The target is the DUF1318 domain-containing protein from Dissulfuribacter thermophilus.

Target sequence: MFFVGMNYSAFAVDPIKEAKARMLKRIPAILELKQKGIVGENNRGFLELIRQDKRAKKLVDDENRDRRIIYAFISKQQGVSIDVVERLRAKQIRHKARPGEWLQDQTGRWYKKR

Starting nanobody, numbered sequentially along the chain: QVQLVESGGGLVQPGGSLRLSCAASGFTFSDYGMYWVRQAPGKGPEWLSHMSLGGTNTKYTDSVKGRFTISRDNAKNTLYLQMNSLKPDDTAVYYCVAVDVFDEEIKYWGQGTQVTVSS

Folding the sequences together gives this model.
Amino acid sequence: MFFVGMNYSAFAVDPIKEAKARMLKRIPAILELKQKGIVGENNRGFLELIRQDKRAKKLVDDENRDRRIIYAFISKQQGVSIDVVERLRAKQIRHKARPGEWLQDQTGRWYKKR
Amino acid sequence: QVQLVESGGGLVQPGGSLRLSCAASGFTFSDYGMYWVRQAPGKGPEWLSHMSLGGTNTKYTDSVKGRFTISRDNAKNTLYLQMNSLKPDDTAVYYCVAVDVFDEEIKYWGQGTQVTVSS
């Protein structure tokens, strides 16, 4: 629980709530695309296409727009650069990913999680 | 396993000082928002102080501002609460809490340490 006396959160929460709601609705589609090897998770906490796919590109762009909104909010809230937030999220995503999903290592190389 | 262990509580006279410690294990300490929370008998929890992800920002509730200081030692994976000018109203169990900044419903609590301020 964060301190309520920091009112900047009230104005940021509405765009954050909307972004989270859109992201929640995309989860089944993202999981399907990951299973098919069409998308993967890069080392900055964003989706990337592994194979070209026009429908997947739209979904990737929309998801990344919403993720960027969330990362910017956390960056301001925590007083750290957005880079720190992005790399922390990428670390969490790599930890939670299912075997066979595409991930990107620290050097930028793509691999399938074992 | 995420574990948080508080220590440094005890009995102290009004006007006295205590320093609480929270030793963290099973996670990278700086990856979480860290809080001190207290609960007095018969009252709900009071979230006293917050140290942001990475430790660059600190916040305090009005009841402790100016008297309590949150700090950390990343090398020891330990959070501290320096408590000065203690009052009987500060009597409570004090907890260290780690909160996931991407999902605030995910919280890890220590077992708490008792602070009693009495003559």

All structures and effects described here are predictions from a model, and none has been checked by experiment.

## Ser52 to Asp

Mutating Ser52 to Asp in the nanobody's CDR2 is predicted to destabilize the complex severely. The serine rests against target Gln78 and hydrogen bonds to its backbone, whereas the aspartate variant cannot be placed reliably on the target. A carboxylate probably suits this spot poorly, since it cannot donate a hydrogen bond and is costly to bury. The starting design remains the baseline, the best design so far.

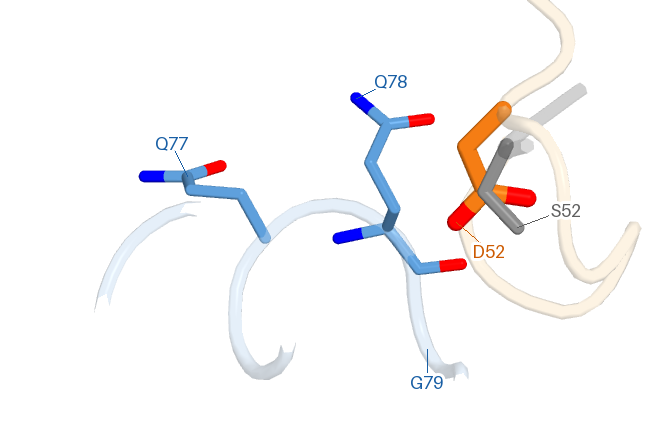
Ser52 to Asp near target Gln77, Gln78 and Gly79, with the old side chain in gray, the new one in orange and target residues in blue. Only one of the repeated predictions is pictured each time, with dashes for its possible hydrogen bonds; the discussion ignores those that don't recur across predictions.

## Phe102 to Ile

With Phe102 mutated to Ile in CDR3, computed binding goes down. The phenyl ring lies against target Tyr71, Ile74, Val85, Leu88, Arg89 and Gln92, a largely nonpolar site formed by helices. Isoleucine reaches only Ile74, Leu88 and Arg89, which suggests that hydrophobicity cannot substitute for the ring's size and shape. Phe102 stays.

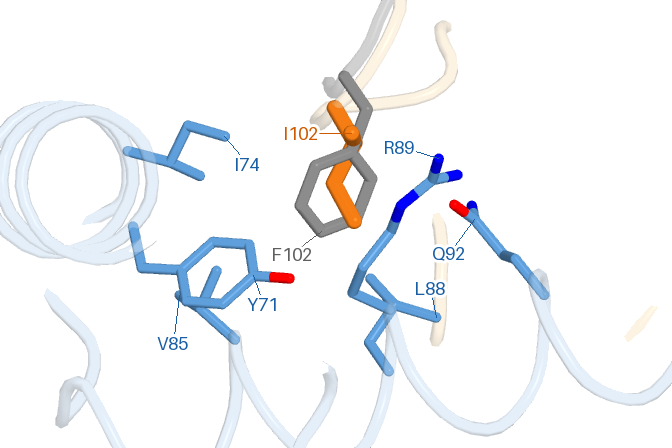
Phe102 to Ile among target Tyr71, Ile74, Val85, Leu88, Arg89 and Gln92.

## Asn57 to Ile

The CDR2 variant Asn57 to Ile is predicted to bind more tightly. Asparagine hydrogen bonds to the backbone of target Gln78, while isoleucine only grazes the stretch from Lys76 to Gly79. Elsewhere, nanobody framework residue Trp47 gains contact with target Phe3. That contact may contribute, but the changes at position 57 itself do not explain the gain. This variant becomes the baseline.

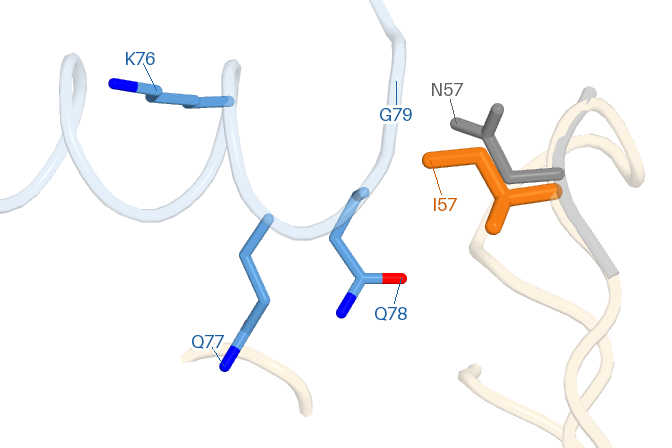
Asn57 to Ile beside target Lys76, Gln77, Gln78 and Gly79.

## Leu53 to Tyr

Changing Leu53 to Tyr in CDR2 sends computed binding sharply down. Leucine fits against target Gln78, Val80 and Leu88, and its backbone hydrogen bonds to Gln78. With tyrosine, the model finds no dependable binding arrangement. The long, rigid ring may be too large for this space and so disturb the backbone bond as well. The baseline keeps Leu53.

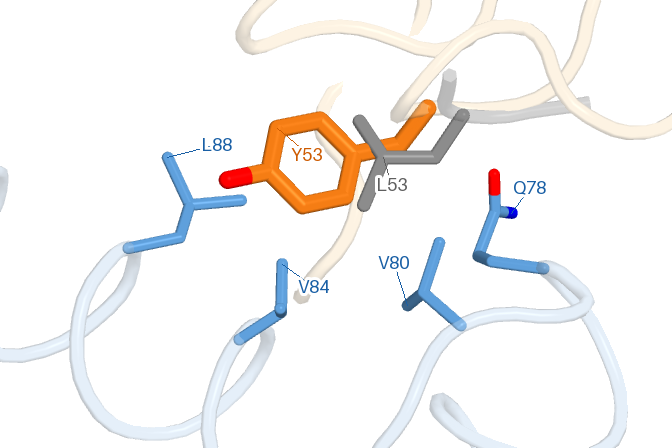
Leu53 to Tyr with target Gln78, Val80, Val84 and Leu88.

## Gly33 to Ser

In CDR1, Gly33 to Ser is predicted to stabilize the complex. Glycine makes no lasting contact with the target, and serine just brushes target Gln78. So light a touch is an incomplete explanation, and serine may also help by restricting the loop's flexibility. Ser33 joins Ile57 in the baseline.

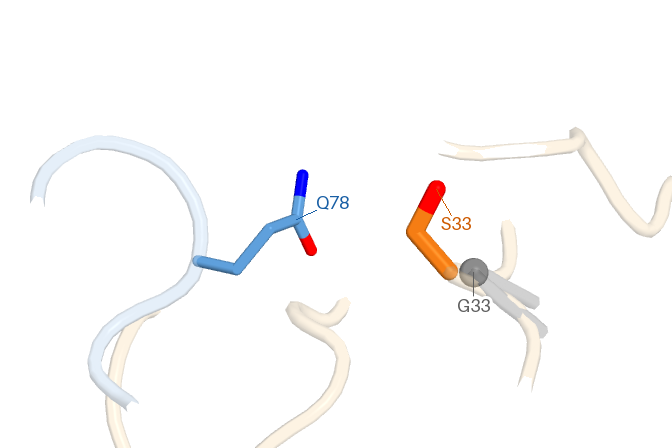
Gly33 to Ser next to target Gln78.

## Val101 to Asn

When Val101 in CDR3 is mutated to Asn, the nanobody is predicted to bind much more weakly. Valine sits against target Ile74 and Gln78. Asparagine stays on Gln78 and forms a hydrogen bond to it, but loses Ile74. The new bond apparently does not repay the lost nonpolar contact and the cost of taking an amide out of water. Val101 is retained.

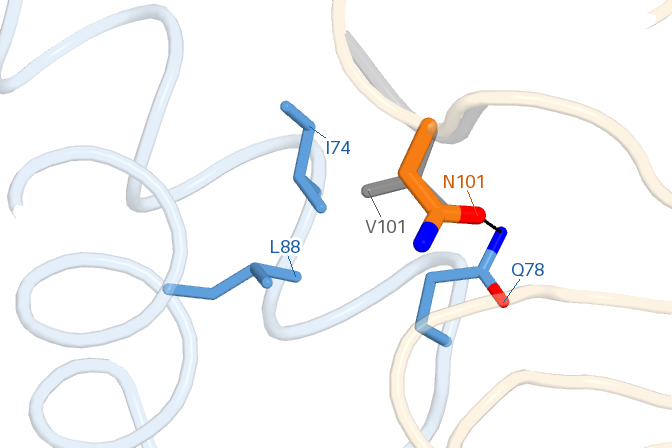
Val101 to Asn near target Ile74, Gln78 and Leu88.

## Asp31 to Ile

Computed binding falls steeply for Asp31 to Ile in CDR1. Aspartate touches target Leu88 and forms a salt bridge with Lys91, and isoleucine preserves only the Leu88 contact. The nanobody also shifts on the target, losing the backbone hydrogen bond from its Gly54 to target Gln78 and the contact of its Phe102 with target Gln92. The salt bridge therefore seems to help position the whole interface, and Asp31 stays.

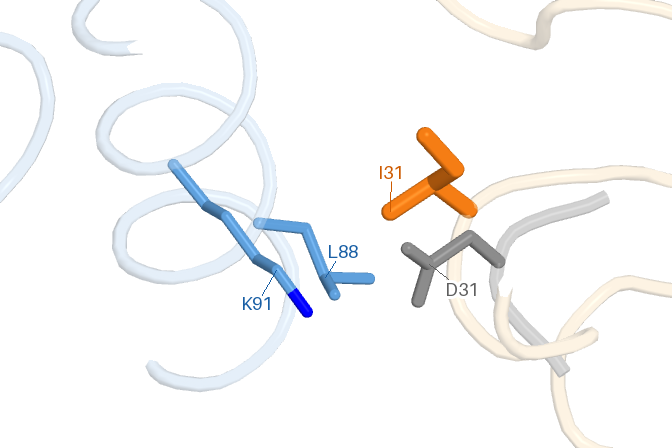
Asp31 to Ile with target Leu88 and Lys91.

## Lys107 to Tyr

The CDR3 mutation Lys107 to Tyr is predicted to destabilize the complex. Neither side chain engages the target consistently, so the contacts leave this loss unexplained. An indirect effect on the loop's conformation or the nanobody's charge is possible. The baseline is unchanged.

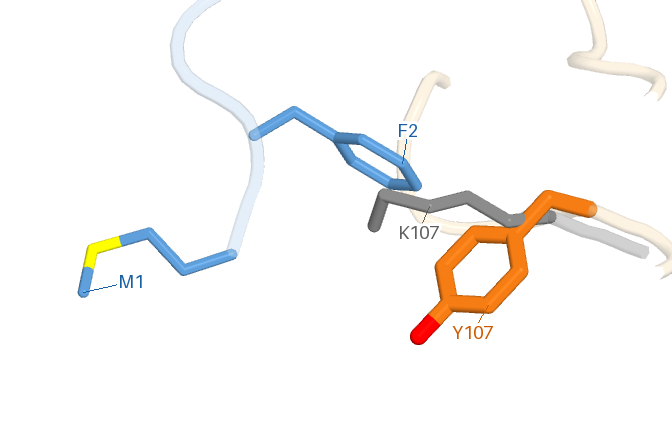
Lys107 to Tyr with target Met1 and Phe2.

## Tyr35 to Phe

Mutating Tyr35 to Phe in CDR1 leaves computed binding about the same. Tyrosine touches target Phe2 in the starting design but has no persistent partner in the current baseline. Phenylalanine, which lacks the hydroxyl, meets target Met6. Neither the hydroxyl nor this new contact appears to matter much, and the mutation is not carried forward.

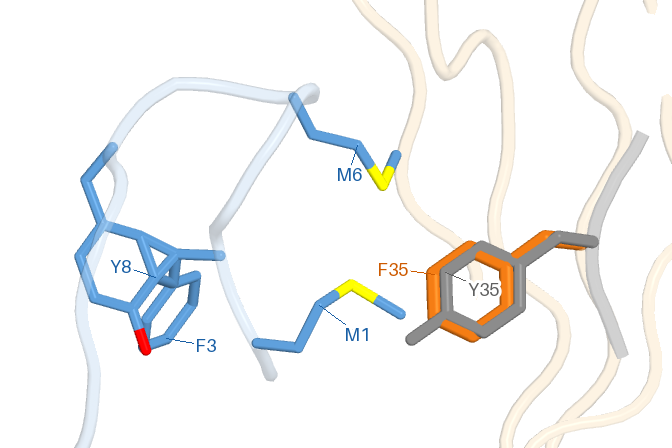
Tyr35 to Phe near target Met1, Phe3, Met6 and Tyr8.

## Ile57 to Leu

The variant Ile57 to Leu is predicted to bind about as tightly as the baseline. In this comparison both side chains lie against target Gly79, in the loop just beyond Gln78. Moving the side chain's branch point seems to make little difference at such a shallow contact. Ile57 remains.

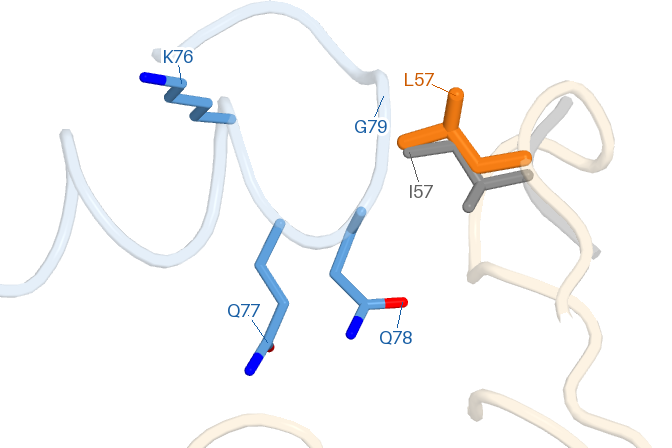
Ile57 to Leu beside target Lys76, Gln77, Gln78 and Gly79.

## Tyr35 to Ser

With Tyr35 mutated to Ser, computed binding goes up. Neither residue holds a regular contact with the target, but Glu104 in the nanobody's CDR3 now hydrogen bonds to target Gln77. Since phenylalanine made no appreciable difference here, the benefit plausibly comes from removing the ring, which may let CDR3 settle differently. The new baseline carries Ser33, Ser35 and Ile57.

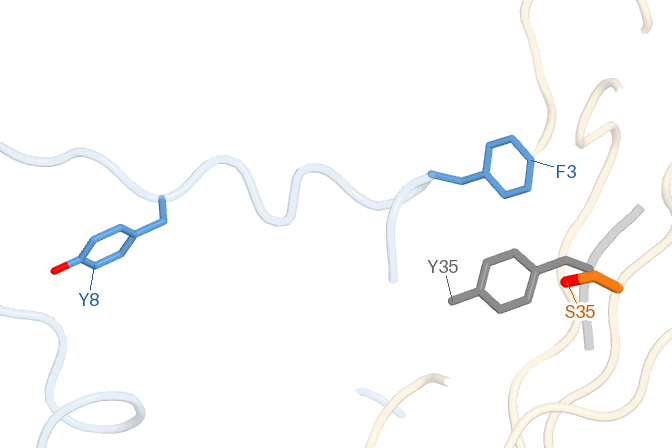
Tyr35 to Ser near target Phe3 and Tyr8.

## Glu105 to Pro

Glu105 to Pro, in CDR3, is predicted to destabilize the complex greatly. Direct contacts offer no explanation, because neither residue keeps hold of the target. Proline restricts the backbone and lacks an amide hydrogen, so it may distort the loop that presents the nanobody's Val101, Phe102 and Glu104. Glu105 is kept.

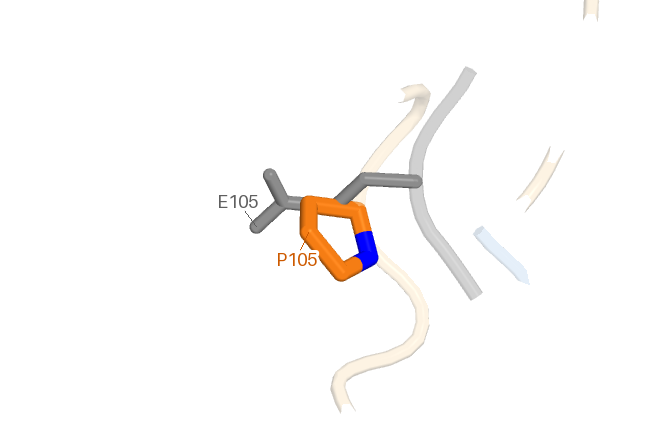
Glu105 to Pro, with no target residue close enough to be drawn.

## Phe102 to Tyr

The variant Phe102 to Tyr is predicted to bind more weakly. Tyrosine keeps the ring's contacts with target Tyr71, Ile74 and Arg89 and adds Ile70, but gives up Val85, Leu88 and Gln92. The extra hydroxyl probably forces the ring to sit differently in this mostly nonpolar site, so aromatic character alone appears insufficient. The baseline retains phenylalanine.

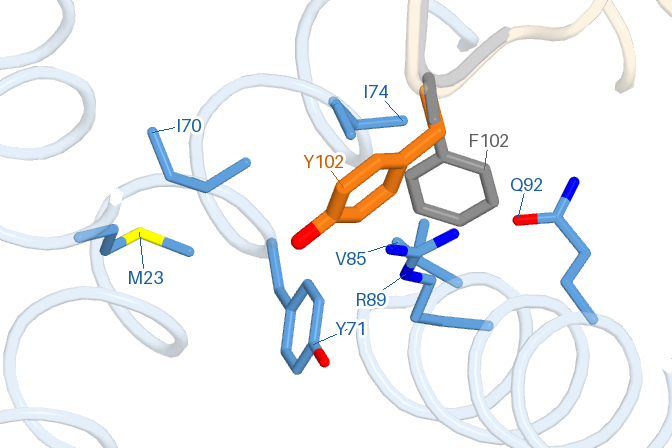
Phe102 to Tyr among target Ile70, Tyr71, Ile74, Val85, Arg89 and Gln92.

## Ile57 to Arg

Computed binding hardly changes for Ile57 to Arg. Where isoleucine skims target residues Lys76 to Gly79, arginine hydrogen bonds to the Lys76 backbone and leans on Gly79. The position is likely exposed enough to accept a charge, and competition from water may leave the new bond with little net value. The mutation is not adopted.

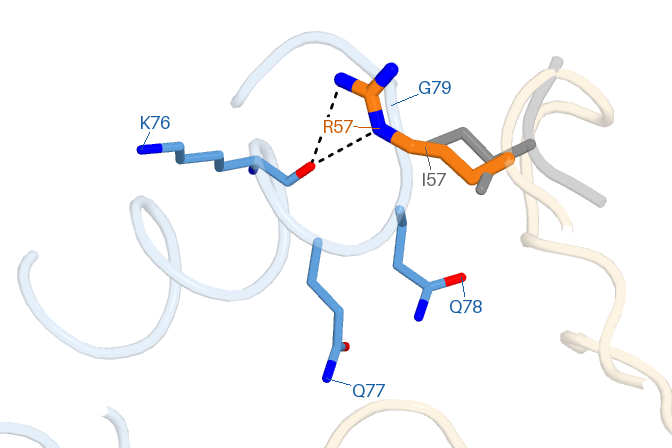
Ile57 to Arg beside target Lys76, Gln77, Gln78 and Gly79.

## Asp31 to Tyr

Mutating Asp31 to Tyr lowers computed binding. Tyrosine lies against both target Leu88 and Lys91, but the salt bridge is gone and the nanobody again shifts. Its contact with Lys91 may be why the predicted loss is smaller than with isoleucine, although the baselines differ. Both results point to the value of a negative charge here, and Asp31 stays.

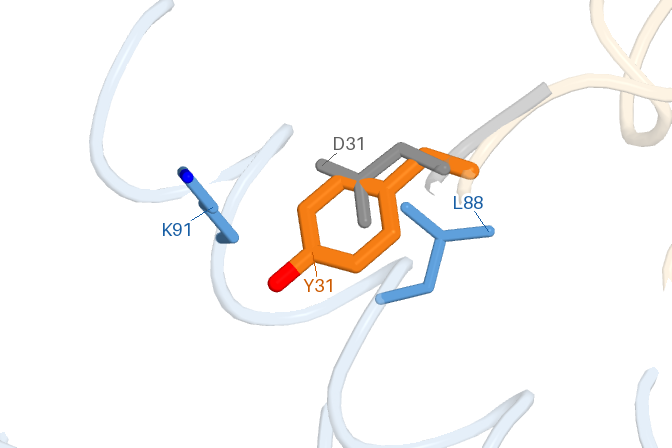
Asp31 to Tyr with target Leu88 and Lys91.

## Phe102 to Val

For Phe102 to Val, the nanobody is predicted to bind far more weakly. Valine touches only target Arg89, abandoning Tyr71, Ile74, Val85, Leu88 and Gln92. It is presumably too short to fill the space that the ring occupies, and the baseline stands.

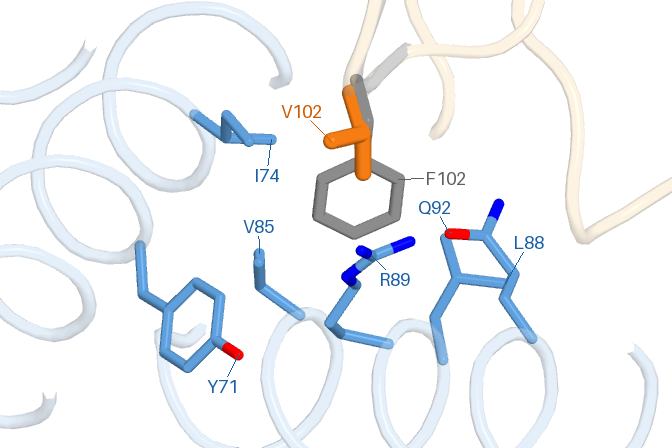
Phe102 to Val among target Tyr71, Ile74, Val85, Leu88, Arg89 and Gln92.

## Asp100 to Thr

In CDR3, Asp100 to Thr is predicted to destabilize the complex. Aspartate hydrogen bonds to target Gln92, while threonine finds no regular partner on the target. Although threonine is polar, its hydroxyl probably lacks the reach and geometry of the carboxylate. Asp100 is retained.

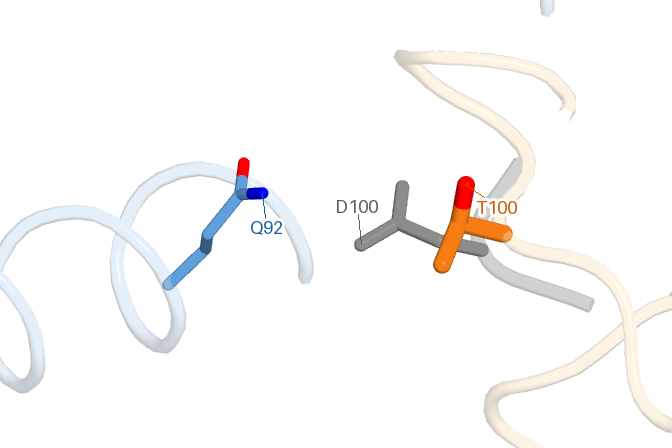
Asp100 to Thr near target Gln92.

## Phe102 to Ile on the current baseline

Repeated with Ser33, Ser35 and Ile57 in place, Phe102 to Ile brings computed binding far down. Isoleucine touches target Leu88, Arg89 and Gln92 but misses Tyr71, Ile74 and Val85. Nanobody Glu104 trades its hydrogen bond to target Gln77 for a salt bridge with target Lys20, and nanobody Asp103 pairs with target Lys96. These new charge pairs apparently cannot compensate for a poorly filled nonpolar site. Phe102 stays.

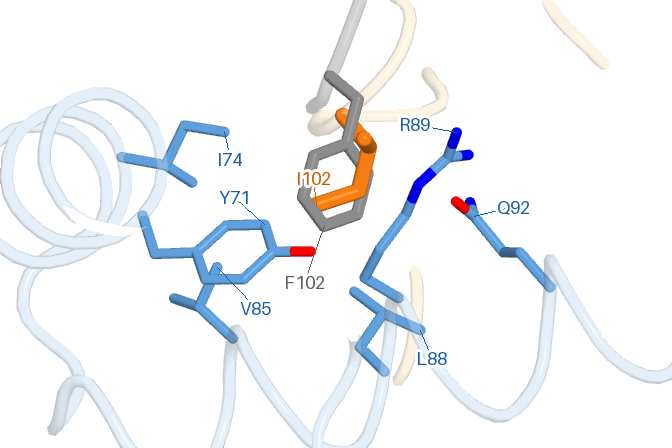
Phe102 to Ile on the current baseline, among target Tyr71, Ile74, Val85, Leu88, Arg89 and Gln92.

## Ile57 to Asn

Restoring the original residue with Ile57 to Asn is predicted to leave the stability of the complex essentially unchanged. In place of isoleucine's glancing contacts, asparagine hydrogen bonds to the backbones of target Lys76 and Gln77, and nanobody Glu105 gains contact with target Phe2. Isoleucine's earlier predicted advantage does not recur, so it may depend on the surrounding sequence, which now includes Ser33 and Ser35. The baseline keeps Ile57.

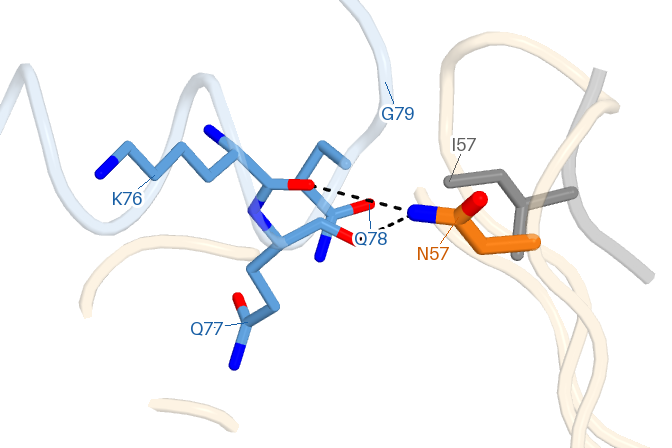
Ile57 to Asn beside target Lys76, Gln77, Gln78 and Gly79.

## The final design and the target's preferences

The best design overall combines Gly33 to Ser, Tyr35 to Ser and Asn57 to Ile. It is predicted to bind much more tightly than the starting nanobody, and its interface is modelled with confidence.

Final sequence: QVQLVESGGGLVQPGGSLRLSCAASGFTFSDYSMSWVRQAPGKGPEWLSHMSLGGTITKYTDSVKGRFTISRDNAKNTLYLQMNSLKPDDTAVYYCVAVDVFDEEIKYWGQGTQVTVSS

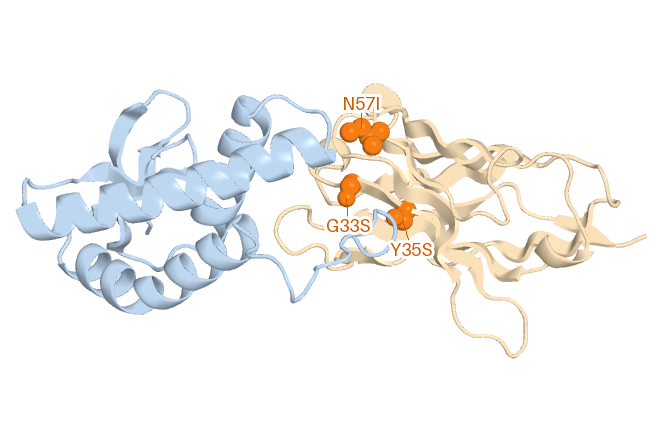
The final complex, with the target in pale blue, the nanobody in pale orange and the side chains that differ from the start as orange spheres.

The predictions favor a binder that fills the target's nonpolar helical site, lined by Tyr71, Ile74, Val85, Leu88, Arg89 and Gln92. Phenylalanine at nanobody position 102 does this better than isoleucine, valine or tyrosine. Beside it, position 101 favors nonpolar valine over asparagine against target Ile74.

Target Gln78 is the other focus. It hydrogen bonds with the small hydroxyl side chain of nanobody Ser52 and with the backbones of Leu53 and Gly54, while the aliphatic side chain of Leu53 also meets target Val80. Around this core, the predictions favor acidic residues at nanobody positions 31 and 100, facing target Lys91 and Gln92. The final model also has hydrogen bonds from nanobody Thr28 to target Lys91 and from nanobody Glu104 to target Gln77, and contact between nanobody Trp47 and target Phe2, though these binder positions were not varied.

The predicted gains all arise at the margins of the interface. Small serines are favored at nanobody positions 33 and 35, and in that setting position 57 accepts nonpolar, polar and positively charged side chains. The predictions argue against a negative charge at 52, a bulky ring at 53, loss of the acids at 31 and 100, and proline at 105 or tyrosine at 107, even though those last positions make no lasting contact in the final design. Above all, they disfavor exchanging the nonpolar contacts of Val101 and Phe102 for new hydrogen bonds or salt bridges.